Q: The target is the bacterial toxin Doc: MTEPRRLTSEEVRVAHERQLVRFGGPPGLRDENALESALARPVNRWRYEEADLASLAAAYAFGLARNHAFVDGNKRIAFVAMMLFLRLNGARFAPDQAQATAIILGLAAGEIDEAGLTRWIRDNWPA

The starting antibody Fv is: VH: EVQLVQSGAEVKKPGASVKVSCKASGYTFTNYIMHWVRQAPGQGLEWIGYINTKNGKTTYRRKFQGRVTMTADTSTSTVYMELSSLRSEDTAVYYCAREGHNWFVYYIEYWGQGTLVTVSS VL: DVQVTQSPSSLSASVGDRVTITCRSSQSNRRLRLLSSLSWYLHKPGKAPQLLIYEEFIRASGVPDRFSGSGSGTDFTLTISSLQPEDFATYYCQQMDLYSATFGQGTKVEIK

Predicted complex (target, then binder):
Amino acid sequence: MTEPRRLTSEEVRVAHERQLVRFGGPPGLRDENALESALARPVNRWRYEEADLASLAAAYAFGLARNHAFVDGNKRIAFVAMMLFLRLNGARFAPDQAQATAIILGLAAGEIDEAGLTRWIRDNWPA
Amino acid sequence: EVQLVQSGAEVKKPGASVKVSCKASGYTFTNYIMHWVRQAPGQGLEWIGYINTKNGKTTYRRKFQGRVTMTADTSTSTVYMELSSLRSEDTAVYYCAREGHNWFVYYIEYWGQGTLVTVSS
Amino acid sequence: DVQVTQSPSSLSASVGDRVTITCRSSQSNRRLRLLSSLSWYLHKPGKAPQLLIYEEFIRASGVPDRFSGSGSGTDFTLTISSLQPEDFATYYCQQMDLYSATFGQGTKVEIK
Repeated sequence: MTEPRRLTSEEVRVAHERQLVRFGGPPGLRDENALESALARPVNRWRYEEADLASLAAAYAFGLARNHAFVDGNKRIAFVAMMLFLRLNGARFAPDQAQATAIILGLAAGEIDEAGLTRWIRDNWPA
Repeated sequence: EVQLVQSGAEVKKPGASVKVSCKASGYTFTNYIMHWVRQAPGQGLEWIGYINTKNGKTTYRRKFQGRVTMTADTSTSTVYMELSSLRSEDTAVYYCAREGHNWFVYYIEYWGQGTLVTVSS
Repeated sequence: DVQVTQSPSSLSASVGDRVTITCRSSQSNRRLRLLSSLSWYLHKPGKAPQLLIYEEFIRASGVPDRFSGSGSGTDFTLTISSLQPEDFATYYCQQMDLYSATFGQGTKVEIK
């Protein structure tokens, strides 16, 4: 099976900028190395571990949420990047808005870990 | 309940300007982008642009750039669209329309009742 | 300058018919399409437009399940599985991104 299509740094930065347009907040990338490290997490998982699209998507979200690469909007971009990755690779993952909000809040509060996020994606996988 | 209430119909001469208002209620005004869309007689829906109600930043369709100005008054929860140098082809029903609050996707969720602007000699 | 082309421009149908409307995006770049959303709206004379489907296939709140959307590449479809009397209207697709929102030219669904 071929490696899933990756998100690029530019795609994540554009998506983050879109979140600020919609929801406000100060702009800016605080730490470029933190962003690159977060984007490397799913790549390393694919290379060195058993992985599926759900676990790779969760790796994007967890890395971006943990690494705090942006001045603001880190939890939002974490969720958005996960969604973009899944869509880029053909998964029509469409959780309802209330669940999406709960997941974002849970990521912000540290109440959802990478394994829990992976399970949630698998449980809501499109039929 | 979300409501978008627009100002009344206008009759204008070519070369004049029109300013249409859209008063929002039932939600937190600054959390949502407001679009303007029009429909000329016998034609389809045509997007004009949007305004970010929190910071006042606008994006206009190229066709309208230089003739349209959108503003927002957060104290009255009202968005305005002004269209200048009016021509007869600007005769249309003008709608304000609120974008949905979704983390990932773009869509228009609620619409005002529409304002007829007639441009005639 | 993304364009969205609908077909047909109009159609006549009876209550109970299956109706299919198509929409094609001029945006051939898969990654740029990733950053945009496609939606479907219903519009009746004298009323404001109404959201039916967003994100190609997600039904808006309160929209009956006879309405469904699908998409592949640049081609998108709205299907009404069993047309009801209240479904006679003009339907629009729309592609939206951060910088633009483009409506198709519309499809008028008329009673036969």

Where do they meet?

A: Mostly on Doc's helices. Heavy-chain E99 forms a salt bridge with target R22, while heavy-chain F104 and light-chain L34 and L35 cover a hydrophobic patch around target L84. Numbering is sequential along each chain. None of these antibodies has been made or tested; structures and binding effects are predictions.

Q: The first trial pairs heavy-chain W103Y in CDR-H3 with light-chain L98A in CDR-L3. Is predicted binding up, down or flat?

A: Up, making this the baseline. The tyrosine keeps the backbone hydrogen bond to target Q19 and trades target F79 for F23. The alanine trades target V21 for R22, and neighboring light-chain D97 gains a salt bridge to target R18. Smaller side chains may let the loops settle, though neither substitution can be credited alone.

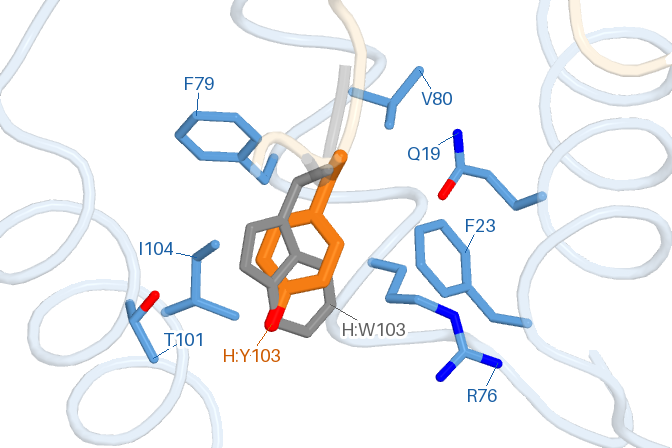
Heavy-chain W103Y near target Q19, F23 and F79, with the old side chain gray, the new orange and target residues blue. Dashes in these pictures mark polar contacts in a single prediction; the description keeps to bonds found in a majority of the models.

Q: Are light-chain I58L and D97E a predicted upgrade or downgrade?

A: A large downgrade. Position 58 in CDR-L2 still contacts target A94, but 97 exchanges its salt bridge to target R18 for a backbone hydrogen bond to R22. The longer acid may misplace its charge.

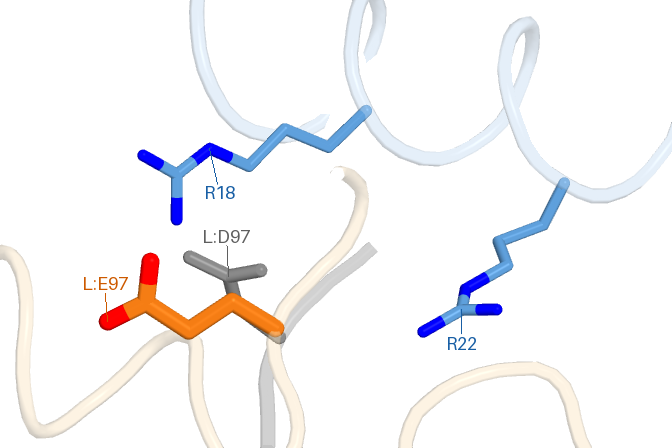
Light-chain D97E with target R18 and R22.

Q: I need predicted binding at least as good as the baseline's. Does light-chain R30M in CDR-L1 clear that bar?

A: Yes, it matches it, but is not kept. The arginine sits near like-charged target R5 and pairs with E11; methionine rests against target L88 instead. The gains and losses may cancel.

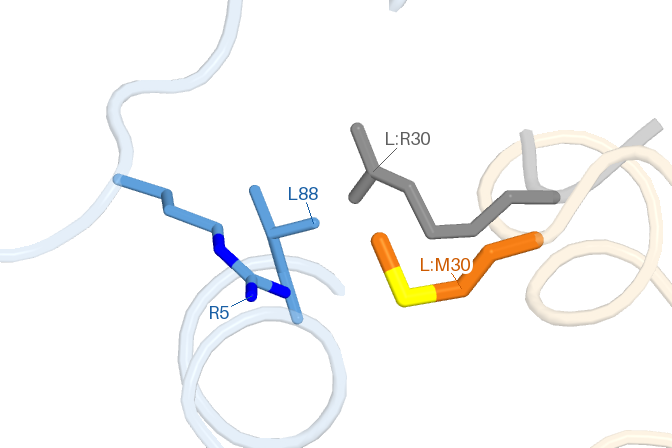
Light-chain R30M with target R5 and L88, the old binder overlaid on the new pose.

Q: Which way does modelled binding go with heavy-chain Y103I and light-chain Y99W?

A: Far down. The heavy-chain tyrosine contacts target F23, R76 and I104, the light-chain one target R18 and V21. The variant cannot be placed reliably, so its contacts offer no explanation.

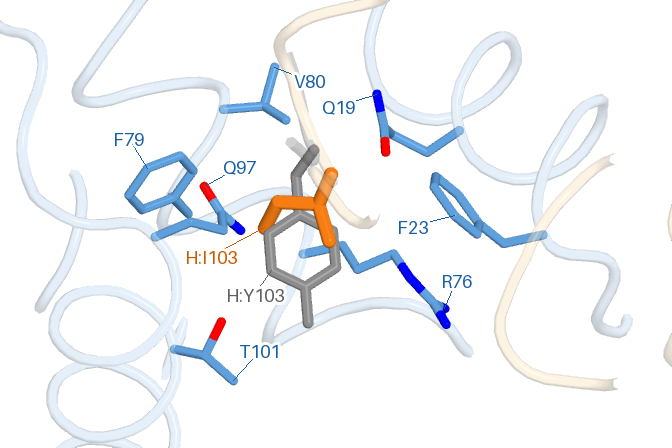
Heavy-chain Y103I with target Q19, F23 and R76.

Q: Is heavy-chain H101L an upgrade or a downgrade?

A: Neither; the prediction is a sideways move, and histidine stays. Its backbone hydrogen bond to target Q97 gives way to glancing contact with F23 and Q97, suggesting that bond is dispensable.

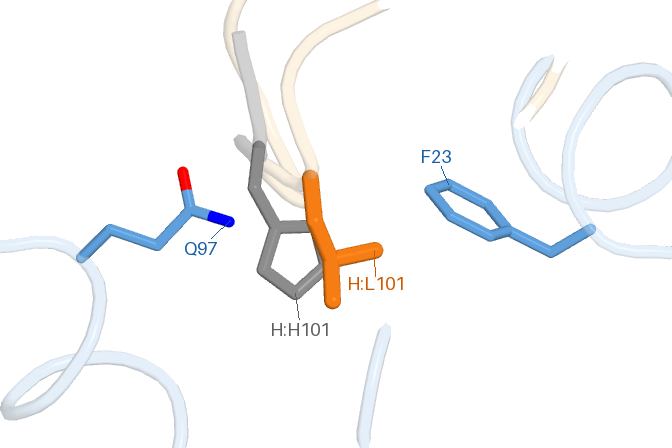
Heavy-chain H101L with target F23 and Q97.

Q: Do heavy-chain K57D and V105L measure up to the baseline?

A: Yes, they are predicted to surpass it, and both carry forward. Position 57 in CDR-H2 loses a faint contact with target V21, while leucine just reaches target R87, which valine does not steadily touch. Such small changes explain little, though less positive charge may suit this arginine-rich site.

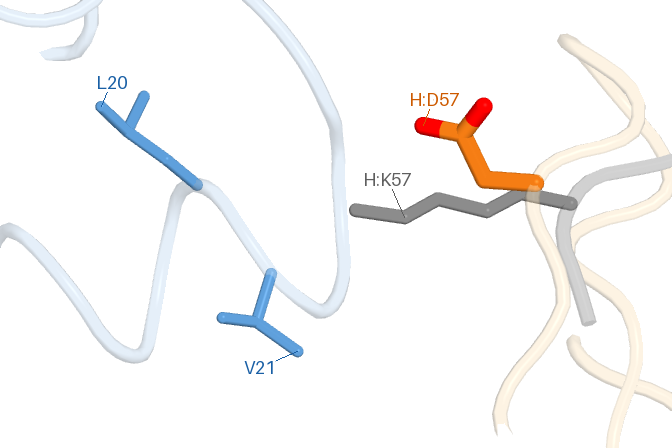
Heavy-chain K57D with target L20 and V21.

Q: Up, down or flat after heavy-chain Y107N and light-chain R33D?

A: Sharply down in the prediction, with no dependable bound structure. The tyrosine has no stable target contact and the arginine only grazes target R87, so contacts leave the drop unexplained. Either might support loop shape.

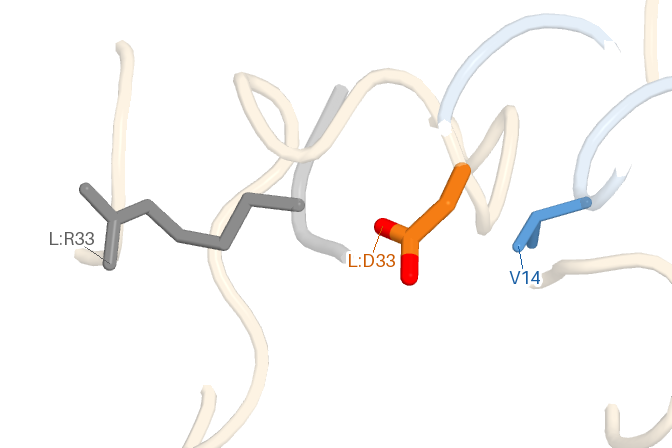
Light-chain R33D with target V14, the variant overlaid on the baseline's pose.

Q: Would heavy-chain I33Y with light-chain F57Q be an upgrade or a downgrade?

A: A large predicted downgrade. In CDR-H1, tyrosine keeps contact with target R22 and hydrogen-bonds to its backbone, but heavy-chain N52 loses its own bond there. Glutamine still meets target R92, perhaps less well than a flat aromatic ring does.

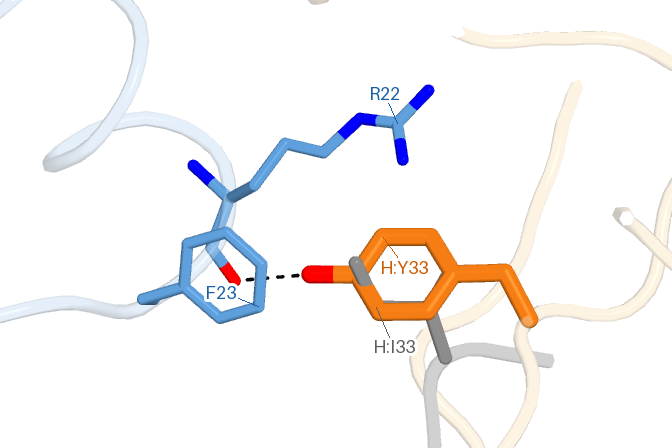
Heavy-chain I33Y with target R22 and F23.

Q: Do light-chain S36E and A98E clear the bar?

A: No, predicted binding falls short. Position 36 keeps its backbone bond to target R87, and 98 adds a salt bridge to target R18. However, heavy-chain Y103 loses its bond to target Q19, and heavy-chain F104 leaves target L84. Those losses may outweigh the new charge pair.

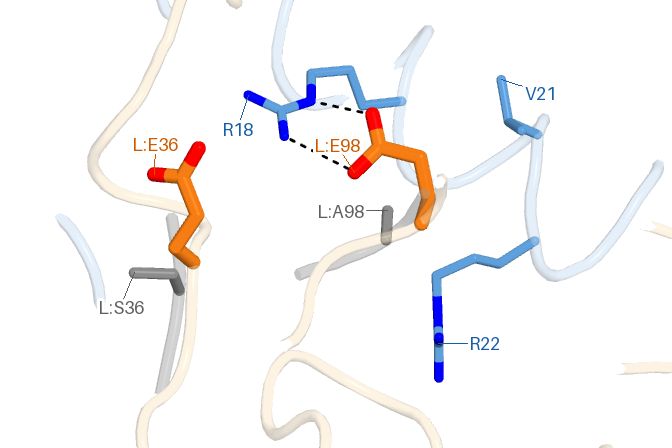
Light-chain A98E and S36E with target R18, V21 and R22.

Q: Where does light-chain R30Y leave computed binding?

A: Flat, so arginine stays. Tyrosine keeps contact with target R5 without the like charge and reaches L88, while light-chain D97 loses a backbone bond to target R22. As with methionine, the position looks tolerant.

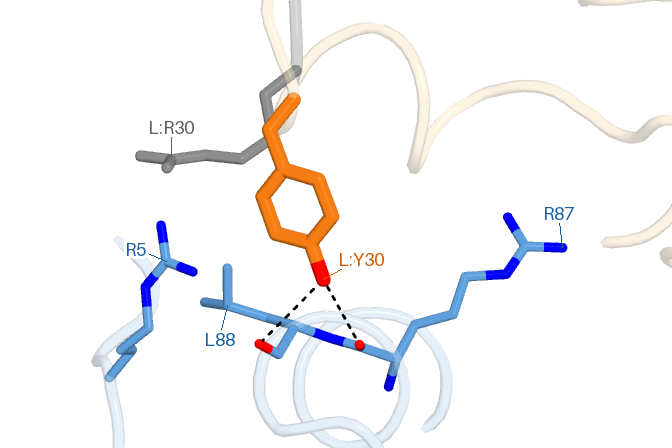
Light-chain R30Y with target R5, R87 and L88.

Q: Upgrade or downgrade for heavy-chain Y106P?

A: A large predicted upgrade, and the new baseline. Both residues lie against target R22, but the surroundings shift. Heavy-chain Y32, I33 and N102 gain contacts with target Q97, F23 and R76 respectively, while heavy-chain Y103 releases target Q19 and R76. Proline restricts the backbone and may hold CDR-H3 in a better-fitting shape.

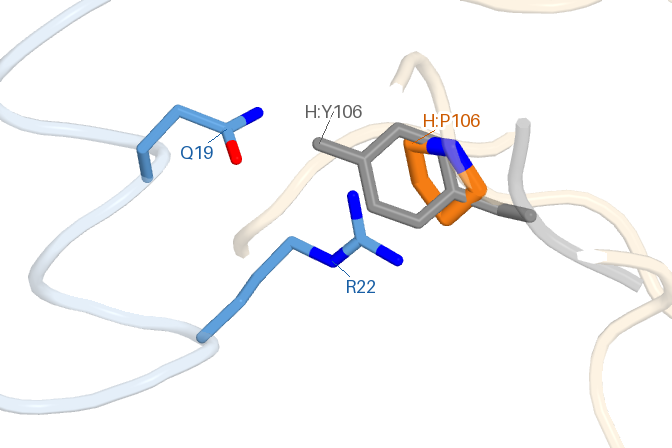
Heavy-chain Y106P with target Q19 and R22.

Q: Does the trial of heavy-chain N102Y and P106Q at least match that?

A: No, it is predicted to fall far short. Tyrosine contacts target T101 in place of asparagine's hydrogen bonds to target R76 and Q97. Glutamine still meets target R22 but lacks proline's rigidity. Either could be responsible.

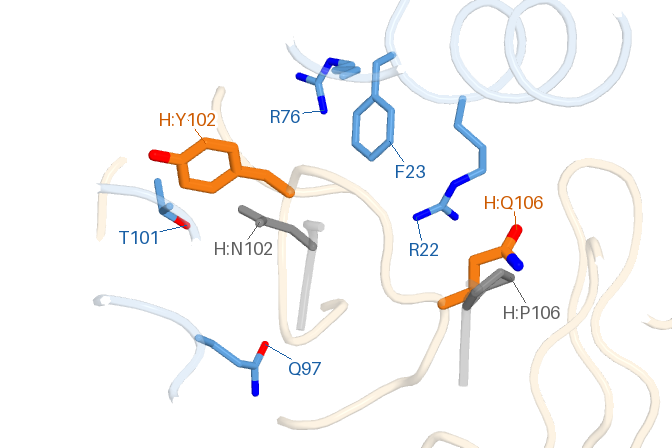
Heavy-chain N102Y and P106Q with target R22, R76, Q97 and T101.

Q: Is expected binding up, down or flat with heavy-chain F104Y and light-chain Y99E?

A: Down. The new tyrosine hydrogen-bonds to the backbone of target M83 but loses R87, and glutamate only brushes target R18 and V21, where the old ring packs. Burying a hydroxyl or removing that ring may be costly.

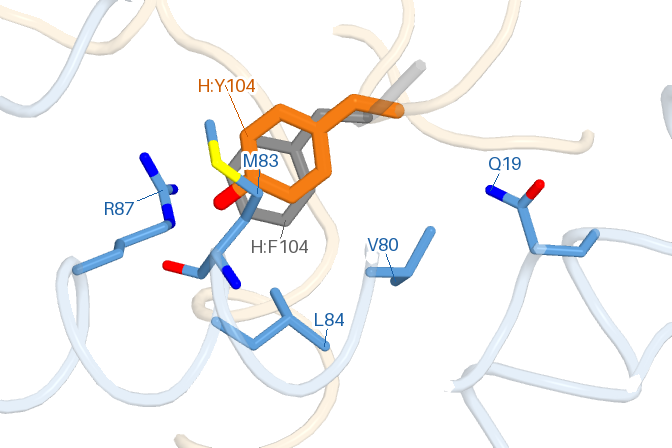
Heavy-chain F104Y with target V80, M83, L84 and R87.

Q: And heavy-chain Y50S with N102M, upgrade or downgrade?

A: A large downgrade in the prediction. Serine loses slight contacts with target V21 and R22. Methionine keeps target F23 and gains a backbone bond to Q19, but lacks the bonds to R76 and Q97, again suggesting they matter.

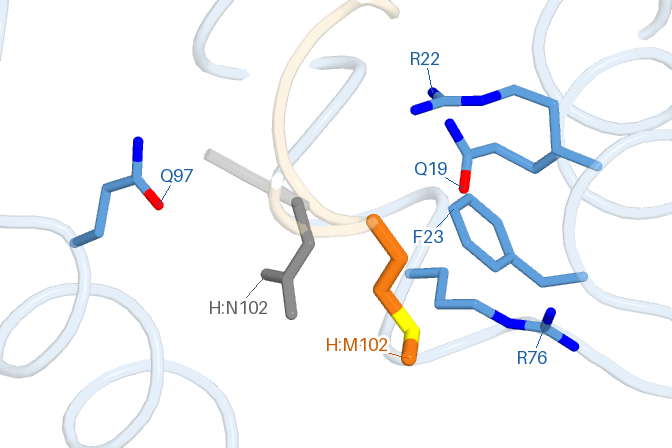
Heavy-chain N102M with target Q19, F23, R76 and Q97.

Q: Which design ranks best overall?

A: The one with heavy-chain K57D, W103Y, V105L and Y106P plus light-chain L98A, predicted to bind far better than the start: VH: EVQLVQSGAEVKKPGASVKVSCKASGYTFTNYIMHWVRQAPGQGLEWIGYINTKNGDTTYRRKFQGRVTMTADTSTSTVYMELSSLRSEDTAVYYCAREGHNYFLPYIEYWGQGTLVTVSS VL: DVQVTQSPSSLSASVGDRVTITCRSSQSNRRLRLLSSLSWYLHKPGKAPQLLIYEEFIRASGVPDRFSGSGSGTDFTLTISSLQPEDFATYYCQQMDAYSATFGQGTKVEIK

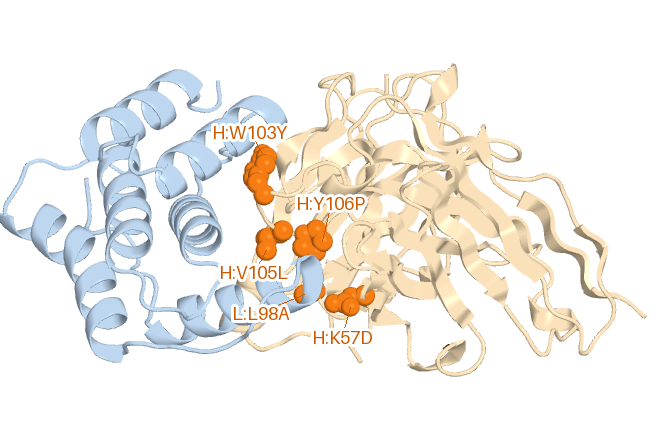
The final complex, with the target pale blue, the binder pale orange and substituted side chains as orange spheres.

Q: What does Doc want from a binder?

A: In the heavy chain, the predictions favor proline at 106, the clearest single gain, and hydrogen-bonding asparagine at 102. They also favor tyrosine at 103 against target F79 and P95, and phenylalanine at 104 on target V80, M83 and L84, with light-chain L34 and L35 extending that hydrophobic cover.

Acids meet the target's arginines: heavy-chain E99 pairs with R22, and light-chain D97 and E56 with R18 and R87. Light-chain F57 and Y99 add aromatic packing, while light-chain position 30 is permissive.

The predictions discourage enlarging heavy-chain 102, lengthening light-chain D97, replacing aromatics with polar residues or adding acids indiscriminately, though each warning rests on paired substitutions.